# Side-chain substitutions in a minibinder directed at a bacterial acetyltransferase

The target was a bacterial acetyltransferase, a ribosomal protein N-acetylase, of which the sequence used may represent a single domain. The site spanned several β-strands bearing charged, aromatic and aliphatic side chains, together with neighbouring loops and helices.

Target sequence: MLTGELIRLRPLEPEDADTLWRWHNDPEVTRWLPADHPESLAQIRERFTHRKPNSFSQVDFAIESLAVGTLIGTCTLRDATPEQGRAELDIYLGEKDHWGGGYGTDAMRTLCRYGFDMMRLHMIALWVVVDNEAAIHIYKKLGFQVDGRHRQSFRGQNGQWHDEYLMSLLEGELR

Starting minibinder, 65 residues: MPWVADDPEMIARLQVVADEYRRENDIGEDRFIVVRLDGKEYLVELDERGRVPLFKEFRPREWLF

Backbone model:
């Protein structure tokens, strides 16, 4: 259990599947998330029942709100090895009433502290659609810097292609 | 897919593709680019001299666990 100021991070539980299914069927939640084929609730529950334990190469957390005590989002550090000390970060908040309140920022900070302090990572990187100005603003405030751009790598829900930034944060740079 | 630094054959091949990409595109001060080799995309890191010290296969972000 990793505790921030507004949130706590905990391992995912099988019961979280129902909430994630609801989020993935909400186009406002999924606007800037990769498009995927719809899955049934039964398919998602099956995958959650058989999830692999958290490991150095894949750490998945549920984000819980301290204010309401319930699941509001998920975040991940993936593809890390001790030798290279690099991970990629994924995050979203699925509960829209927690958008704009600093919850995402607090979850990001809590996760990055874990990656740098406990996993001893050198670098954490993320991909963000260039048009997702709100997310980019949060990441820059946390100390992330734009280090690359992948042209037309993300297809929006209206079929329009968007570029993505690669942003990175080095150890010691977290604000 | 982890970052790879110990595959000199792939690094040499990716170096050629990265150099070609940089001749055709202004990457400014970017430290990372995505290039294509053998029908796959790779995220490569560039050092200050434009050398490729390591890479990983590019995969779309996953959002289901």
């Amino acid at each position: 259990m990793l505790t921030g100021e507004l949130i706590r991070l905990r391992p995912l539980e099988p019961e979280d599947a129902d909430t994630l299914w609801r989020w993935h069927n909400d186009p406002e939640v999924t606007r800037w998330l990769p498009a995927d084929h719809p899955e049934s609730l039964a398919q998602i529950r099956e995958r959650f029942t058989h999830r692999k334990p958290n490991s150095f190469s894949q750490v998945d957390f549920a984000i819980e709100s301290l204010a309401v005590g319930t699941l509001i989002g998920t975040c991940t550090l993936r593809d890390a090895t001790p030798e290279q000390g690099r991970a990629e970060l994924d995050i979203y908040l699925g509960e829209k009433d927690h958008w704009g309140g600093g919850y995402g920022t607090d979850a990001m900070r809590t996760l990055c502290r874990y990656g740098f302090d406990m996993m001893r990572l050198h670098m954490i990187a993320l991909w963000v659609v260039v048009d997702n100005e709100a997310a980019i603003h949060i990441y820059k405030k946390l100390g992330f810097q734009v280090d690359g751009r992948h042209r037309q790598s993300f297809r929006g829900q209206n079929g329009q292609w968007h570029d993505e930034y690669l942003m990175s944060l080095l150890e010691g740079e977290l604000r | 897919m982890p970052w790879v630094a110990d595959d000199p054959e792939m690094i040499a091949r990716l170096q050629v593709v990265a150099d070609e990409y940089r001749r055709e595109n202004d990457i400014g001060e970017d430290r990372f680019i995505v290039v294509r080799l053998d029908g796959k995309e790779y995220l490569v890191e560039l050092d200050e001299r434009g050398r490729v010290p390591l890479f990983k296969e590019f995969r779309p972000r996953e959002w289901l666990f």

None of these binders was made or assayed, and all structures and binding effects were computed. Each variant was derived from the parent, meaning the best design up to that point, and compared with it.

## Trp3 to Lys and Ala5 to Asn

Changing binder Trp3 to Lys and Ala5 to Asn weakened predicted binding. In the binder's N-terminal loop, Trp3 had rested against target Gln84 and Arg86, while Ala5 had only grazed Gln84. Neither replacement kept a steady contact, and the backbone hydrogen bond from binder Met1 to target Asp79 also disappeared. An indole offers arginine a broad surface, whereas lysine brings a like charge, so the loss of Trp3 was the likelier cause, although the substitutions were not separated.

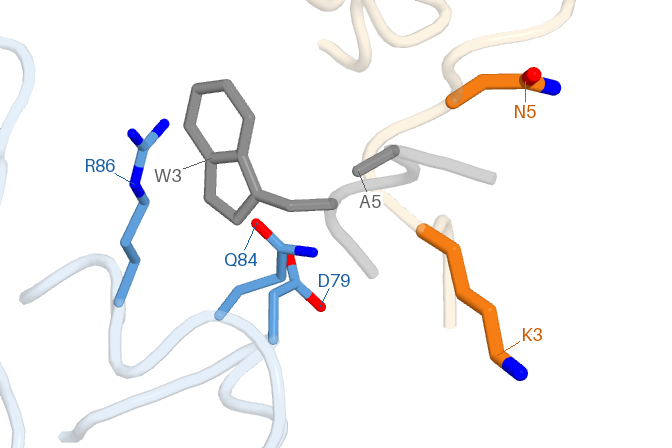
Trp3 to Lys and Ala5 to Asn near target Asp79, Gln84 and Arg86, with old side chains in gray, new ones in orange and target residues in blue. These views use one predicted model apiece and draw its polar contacts as dashes; the text goes by what most predictions agree on, which may be fewer bonds.

## Glu41 to His

With binder Glu41 changed to His, computed binding went down sharply. From the binder's second strand, the glutamate had formed a hydrogen bond with target His150. A shorter, largely neutral histidine may have been a poor substitute for that carboxylate, but the variant could not be placed reliably on the target, leaving its contacts unknown.

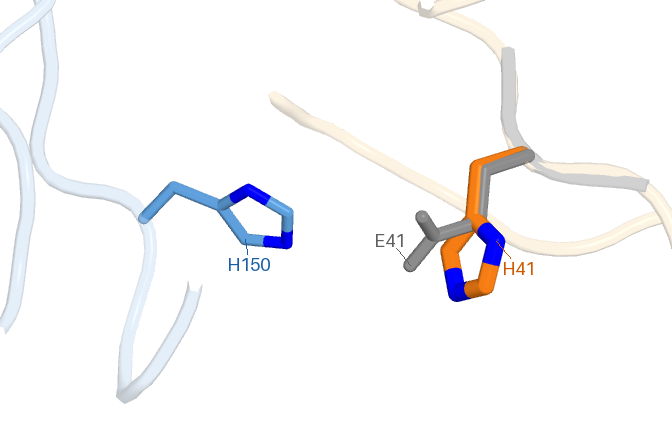
Glu41 to His, shown with target His150.

## Val4 to Ile

The substitution of binder Val4 to Ile left predicted binding essentially unchanged. Neither side chain at this loop position engaged the target steadily, so the added carbon presumably had nothing to bury itself against. Val4 was retained.

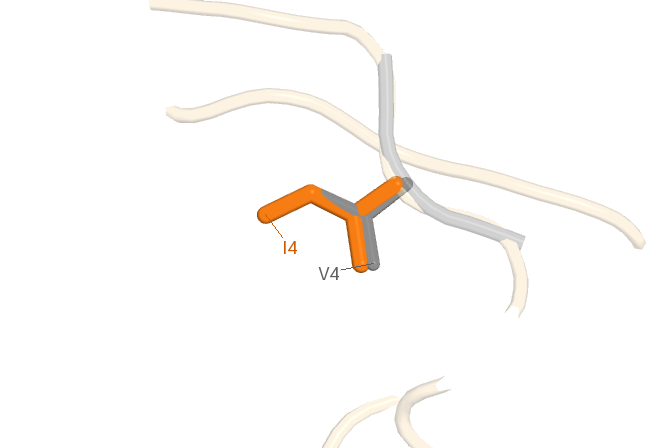
Val4 to Ile, with no target residue near enough to be drawn.

## Arg61 to Lys

The variant carrying binder Arg61 to Lys was level with the parent by the score. The loop arginine had hydrogen-bonded to the backbone of target Trp32, lain against Pro34 and Trp127, and formed a salt bridge with Glu164. Lysine simply leaned on target Leu33 and Pro34. The polar contacts of arginine therefore seemed to add little net benefit, or were offset by the new packing. Arg61 stayed.

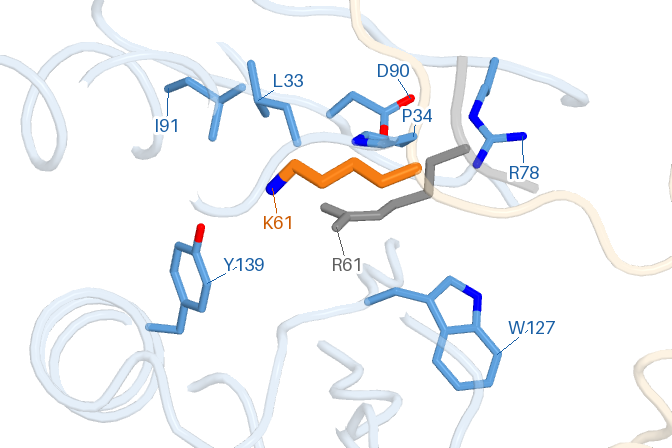
Arg61 to Lys among target residues including Leu33, Pro34 and Trp127.

## Phe58 to Tyr

Computed binding went up when binder Phe58 was changed to Tyr. The loop phenylalanine had sat against target Trp127 and His150. Tyrosine preserved that packing and added hydrogen bonds to target His150 and Glu164. The gain probably came from placing a hydroxyl at the polar rim of an aromatic patch without giving up the ring. This variant became the parent.

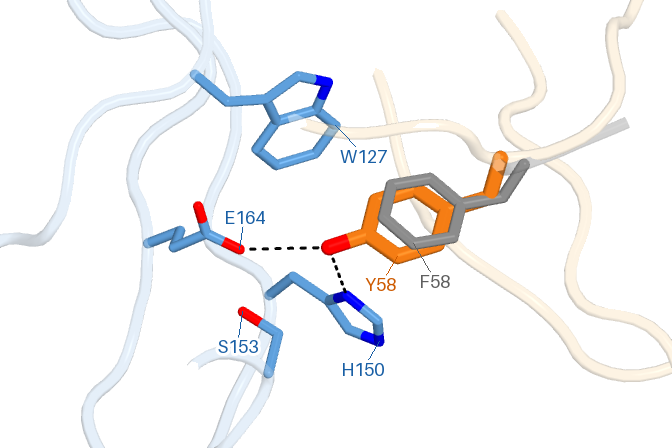
Phe58 to Tyr beside target Trp127, His150, Ser153 and Glu164.

## Pro2 to Thr and Glu45 to Ala

Combining binder Pro2 to Thr with Glu45 to Ala gave a variant that was inferior by the score. Threonine kept the proline's contact with target Thr81 and also reached Asp79. On the binder's second strand, however, alanine lost the salt bridge between Glu45 and target Arg86. That loss offered the simplest explanation, though removing proline may also have loosened the N-terminal loop.

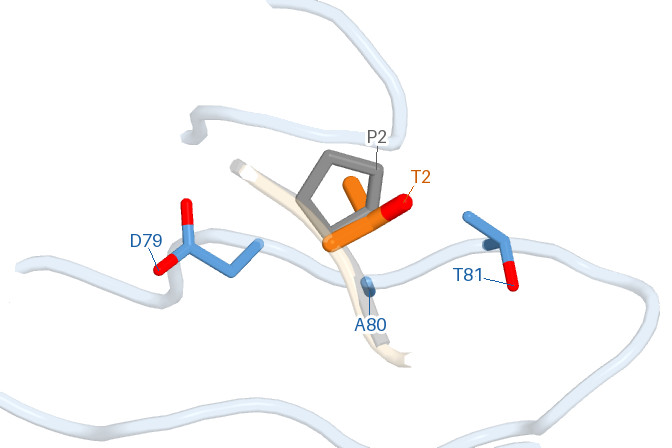
Pro2 to Thr with target Asp79, Ala80 and Thr81.

## Val34 to Gly

Predicted binding was much weaker after binder Val34 was changed to Gly. Valine, on the first strand, had nestled against target Trp127 and His150, whereas glycine only brushed Arg149 and His150. Contacts shifted elsewhere too, and binder Tyr58 lost its hydrogen bond to target His150. Removing the side chain probably left a gap beside the target's rings, and glycine may also have destabilized the strand.

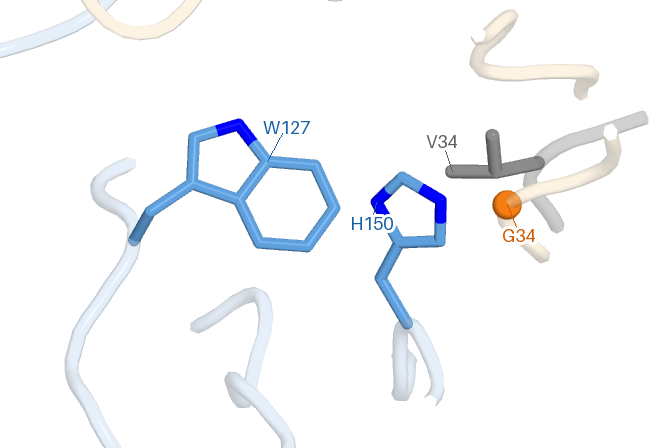
Val34 to Gly next to target Trp127 and His150.

## Tyr58 to Asn and Pro60 to Tyr

Binder Tyr58 to Asn, made together with Pro60 to Tyr, brought computed binding down. Asparagine scarcely reached target Trp127 and His150 and lacked the hydrogen bonds of Tyr58. Pro60 had also lain against target Trp127, while the tyrosine replacing it only skimmed Ser153. A ring further along the loop apparently could not stand in for the one removed, but the cost could not be assigned to either substitution alone.

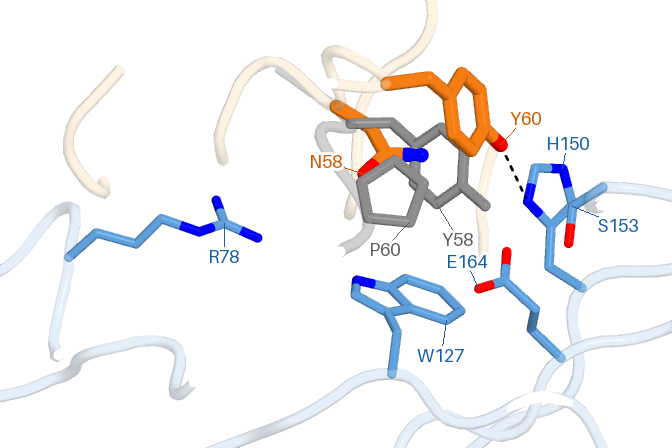
Tyr58 to Asn and Pro60 to Tyr with target Arg78, Trp127, His150, Ser153 and Glu164.

## Glu62 to Asn

Changing binder Glu62 to Asn made no appreciable difference to predicted binding. The loop glutamate had formed a salt bridge with target Arg78 and a backbone hydrogen bond with Asp90, but had also brought its negative charge close to that aspartate. Asparagine made only a glancing contact with target Asp36. Attraction and repulsion may have been removed in similar measure, and the parent was kept.

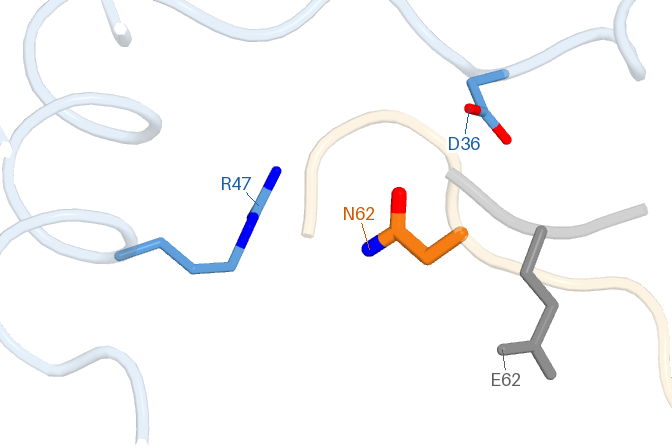
Glu62 to Asn near target Asp36 and Arg47, with the old binder superimposed on the new pose.

## Asp26 to Gly and Tyr58 to Arg

The variant with binder Asp26 to Gly and Tyr58 to Arg was far inferior by the score. No dependable bound arrangement emerged, so only the parent's contacts could guide interpretation. Asp26 lay in a loop without a steady target partner, whereas Tyr58 engaged target Trp127, His150 and Glu164. Loss of the aromatic ring was the more plausible cause, although added flexibility from glycine could not be excluded.

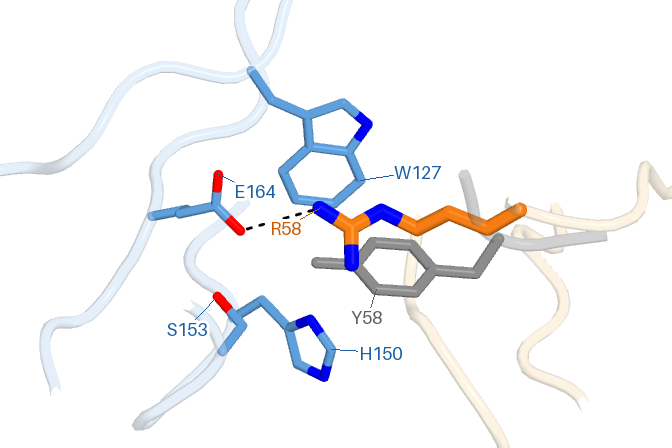
Tyr58 to Arg alongside target Trp127, His150, Ser153 and Glu164.

## Lys56 to Tyr

Computed binding went down steeply on changing binder Lys56 to Tyr. From the third strand, lysine had formed salt bridges with target Asp79 and Glu88, despite the nearby positive charge of Arg78. The variant's position on the target was too uncertain for contacts to be read. A bulky neutral ring cannot form such bridges, which suggested that this acidic pair needed a cation.

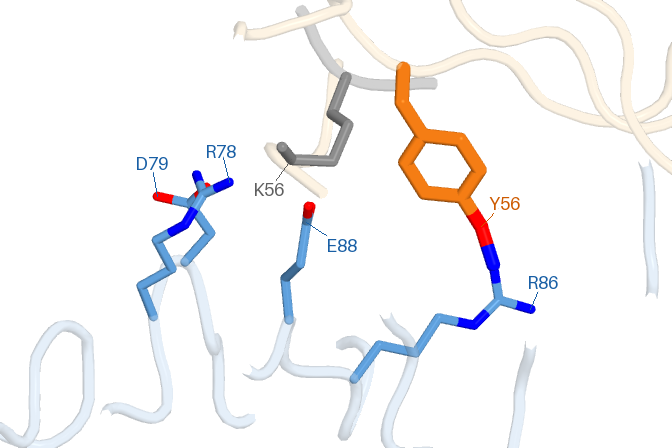
Lys56 to Tyr amid target Arg78, Asp79, Arg86 and Glu88.

## Trp63 to Ile and Phe65 to Tyr

Predicted binding held steady when binder Trp63 to Ile was paired with Phe65 to Tyr. In the C-terminal loop, isoleucine kept the tryptophan's contacts with target His24, Leu33 and Pro34, but lost its wider packing and its hydrogen bond to the Pro34 backbone. Tyrosine gave up target Leu20 and Phe48 in exchange for packing and a backbone hydrogen bond with Arg47. The tail appeared adaptable, unless opposing effects had cancelled. Neither substitution was carried forward.

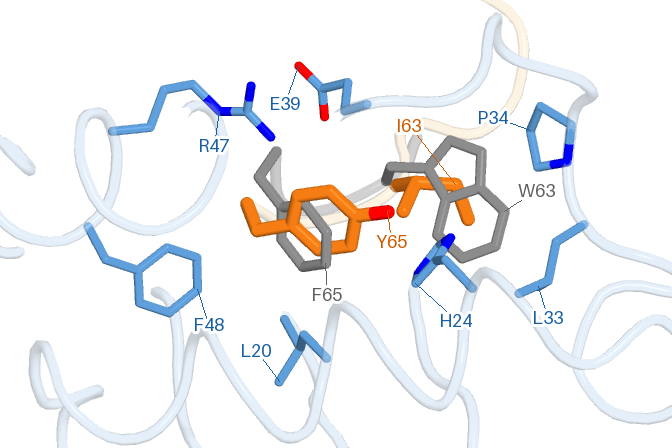
Trp63 to Ile and Phe65 to Tyr with target residues including Leu20, His24, Leu33, Pro34, Arg47 and Phe48.

## Val34 to Ala

Shortening binder Val34 to Ala made predicted binding weaker. Alanine still met target His150 but no longer reached Trp127, and binder Tyr58 again lost its hydrogen bond to the histidine. The penalty was milder than with glycine. The order of valine, alanine and glycine was consistent with both progressively poorer packing and a declining preference for β-strand structure.

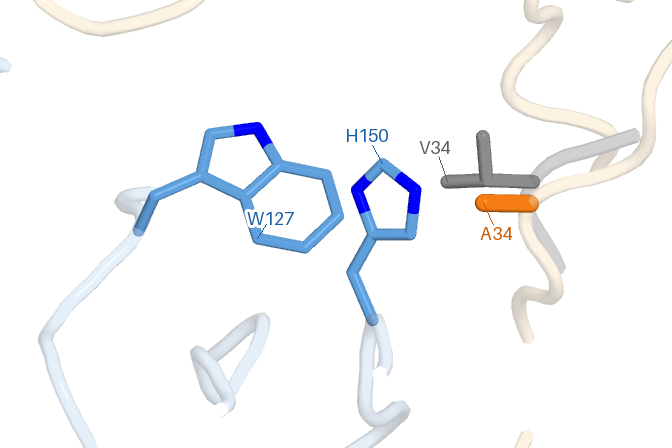
Val34 to Ala beside target Trp127 and His150.

## Asp30 to Phe

Changing binder Asp30 to Phe made predicted binding stronger. The loop aspartate had touched target Asp147 and Gly148, and phenylalanine extended this coverage to Val146 and Arg149. The ring probably buried more of the target strand, and removing a negative charge near target Asp147 may have helped. Elsewhere, binder Leu43 gained contact with target Leu166, while binder Tyr58 lost its hydrogen bond to target His150 and binder Arg59 its salt bridge with target Asp79. Phe30 joined Tyr58 in the new parent.

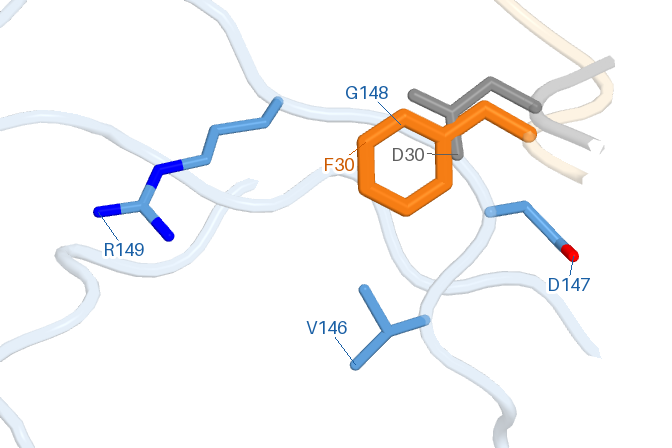
Asp30 to Phe along target Val146, Asp147, Gly148 and Arg149.

## Met1 to Arg

Binder Met1 to Arg produced a variant comparable to the parent by the score. Methionine had made a backbone hydrogen bond to target Asp79, which arginine barely reached. No salt bridge formed despite the complementary charges, perhaps because the chain end was mobile. Met1 remained.

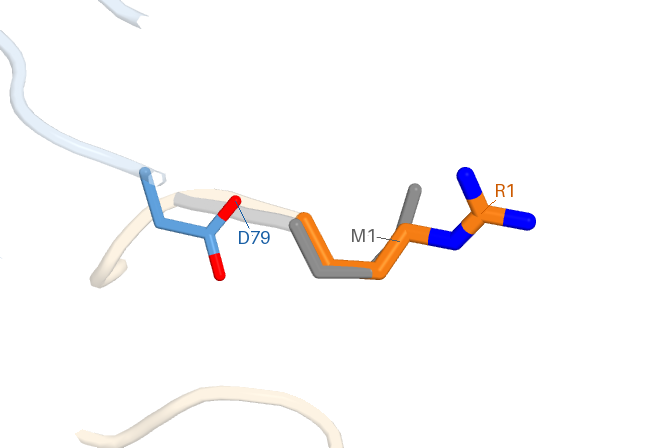
Met1 to Arg, shown with target Asp79.

## Leu43 to Val and Leu54 to Met

With binder Leu43 changed to Val and Leu54 to Met, computed binding went up. On the second strand, valine kept the leucine's contact with target Trp127 but relinquished Leu166. The loop methionine maintained packing against target Arg86 and extended it to Gln84. Valine's preference for strands and methionine's longer reach were both plausible contributors, and neither was tested alone. Both passed into the parent.

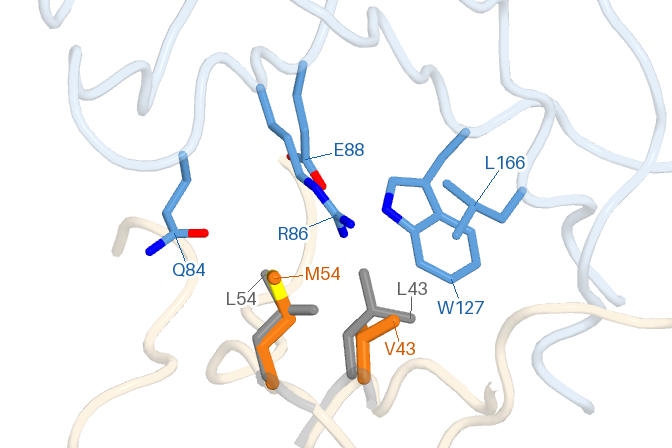
Leu43 to Val and Leu54 to Met with target Gln84, Arg86, Glu88, Trp127 and Leu166.

## Phe30 to Tyr and Glu62 to Ile

The pairing of binder Phe30 to Tyr and Glu62 to Ile left computed binding about where it had been. Tyrosine still covered target Asp147, Gly148 and Arg149, though no longer Val146. In this parent Glu62 only grazed target Pro34, and isoleucine found no steady partner. Either ring thus seemed adequate at position 30, with position 62 contributing little. Neither substitution was adopted.

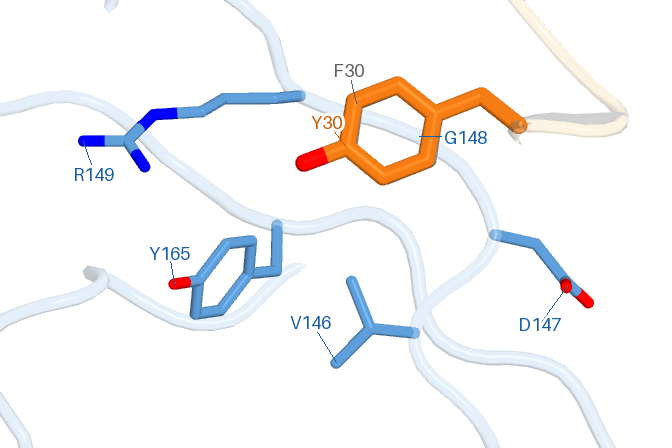
Phe30 to Tyr near target Val146, Asp147, Gly148, Arg149 and Tyr165.

## Arg49 to Asp

Predicted binding was much the same after binder Arg49 was changed to Asp. Neither residue at this loop position made lasting contact with the target, which probably explained why even a charge reversal was tolerated. Arg49 was kept.

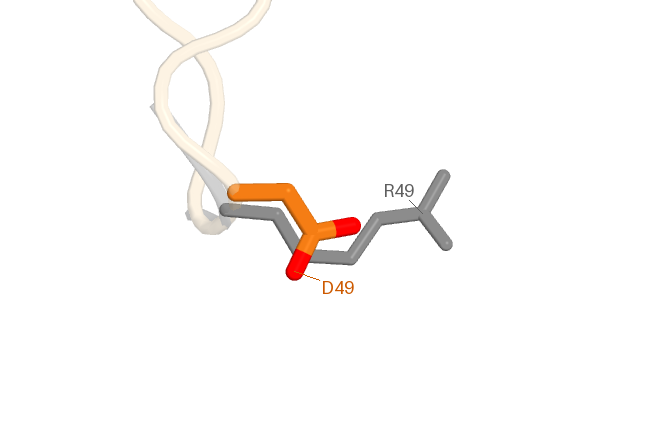
Arg49 to Asp, with no target residue close enough to appear.

## The final design

The best design carried Asp30 to Phe, Leu43 to Val, Leu54 to Met and Phe58 to Tyr. Its predicted binding was far stronger than that of the starting minibinder, and its interface was modelled with confidence.

Final sequence: MPWVADDPEMIARLQVVADEYRRENDIGEFRFIVVRLDGKEYVVELDERGRVPMFKEYRPREWLF

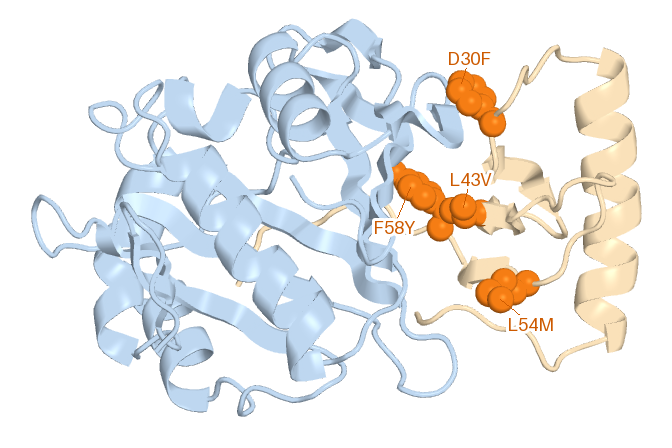
The whole final complex, with the target in pale blue, the binder in pale orange and side chains that differ from the start as orange spheres.

## What the predictions favored

The predictions favored close packing around target Trp127 and His150. This meant valine rather than a smaller residue at binder position 34, glutamate at 41 as a hydrogen-bond partner for the histidine, and an aromatic ring at 58, preferably a tyrosine able to reach target Glu164. Along the target strand from Val146 to Arg149, they favored an aromatic residue at binder position 30, beside the backbone pairing of binder Arg31 and Phe32 with target Asp147.

On the charged part of the site, they favored lysine at binder position 56, facing target Asp79 and Glu88. Paired substitutions gave less direct support for binder Trp3, Glu45 and Met54 around target Gln84 and Arg86, and for binder Val43 against target Trp127. The binder's tail made broad contacts through Arg61, Trp63 and Phe65 but tolerated the replacements tried, as did positions 1, 4, 49 and 62.

The changes to avoid, as judged by predicted binding, were shrinking binder Val34, removing the ring at position 58, and exchanging Glu41 or Lys56 for side chains unlikely to satisfy their polar partners on the target.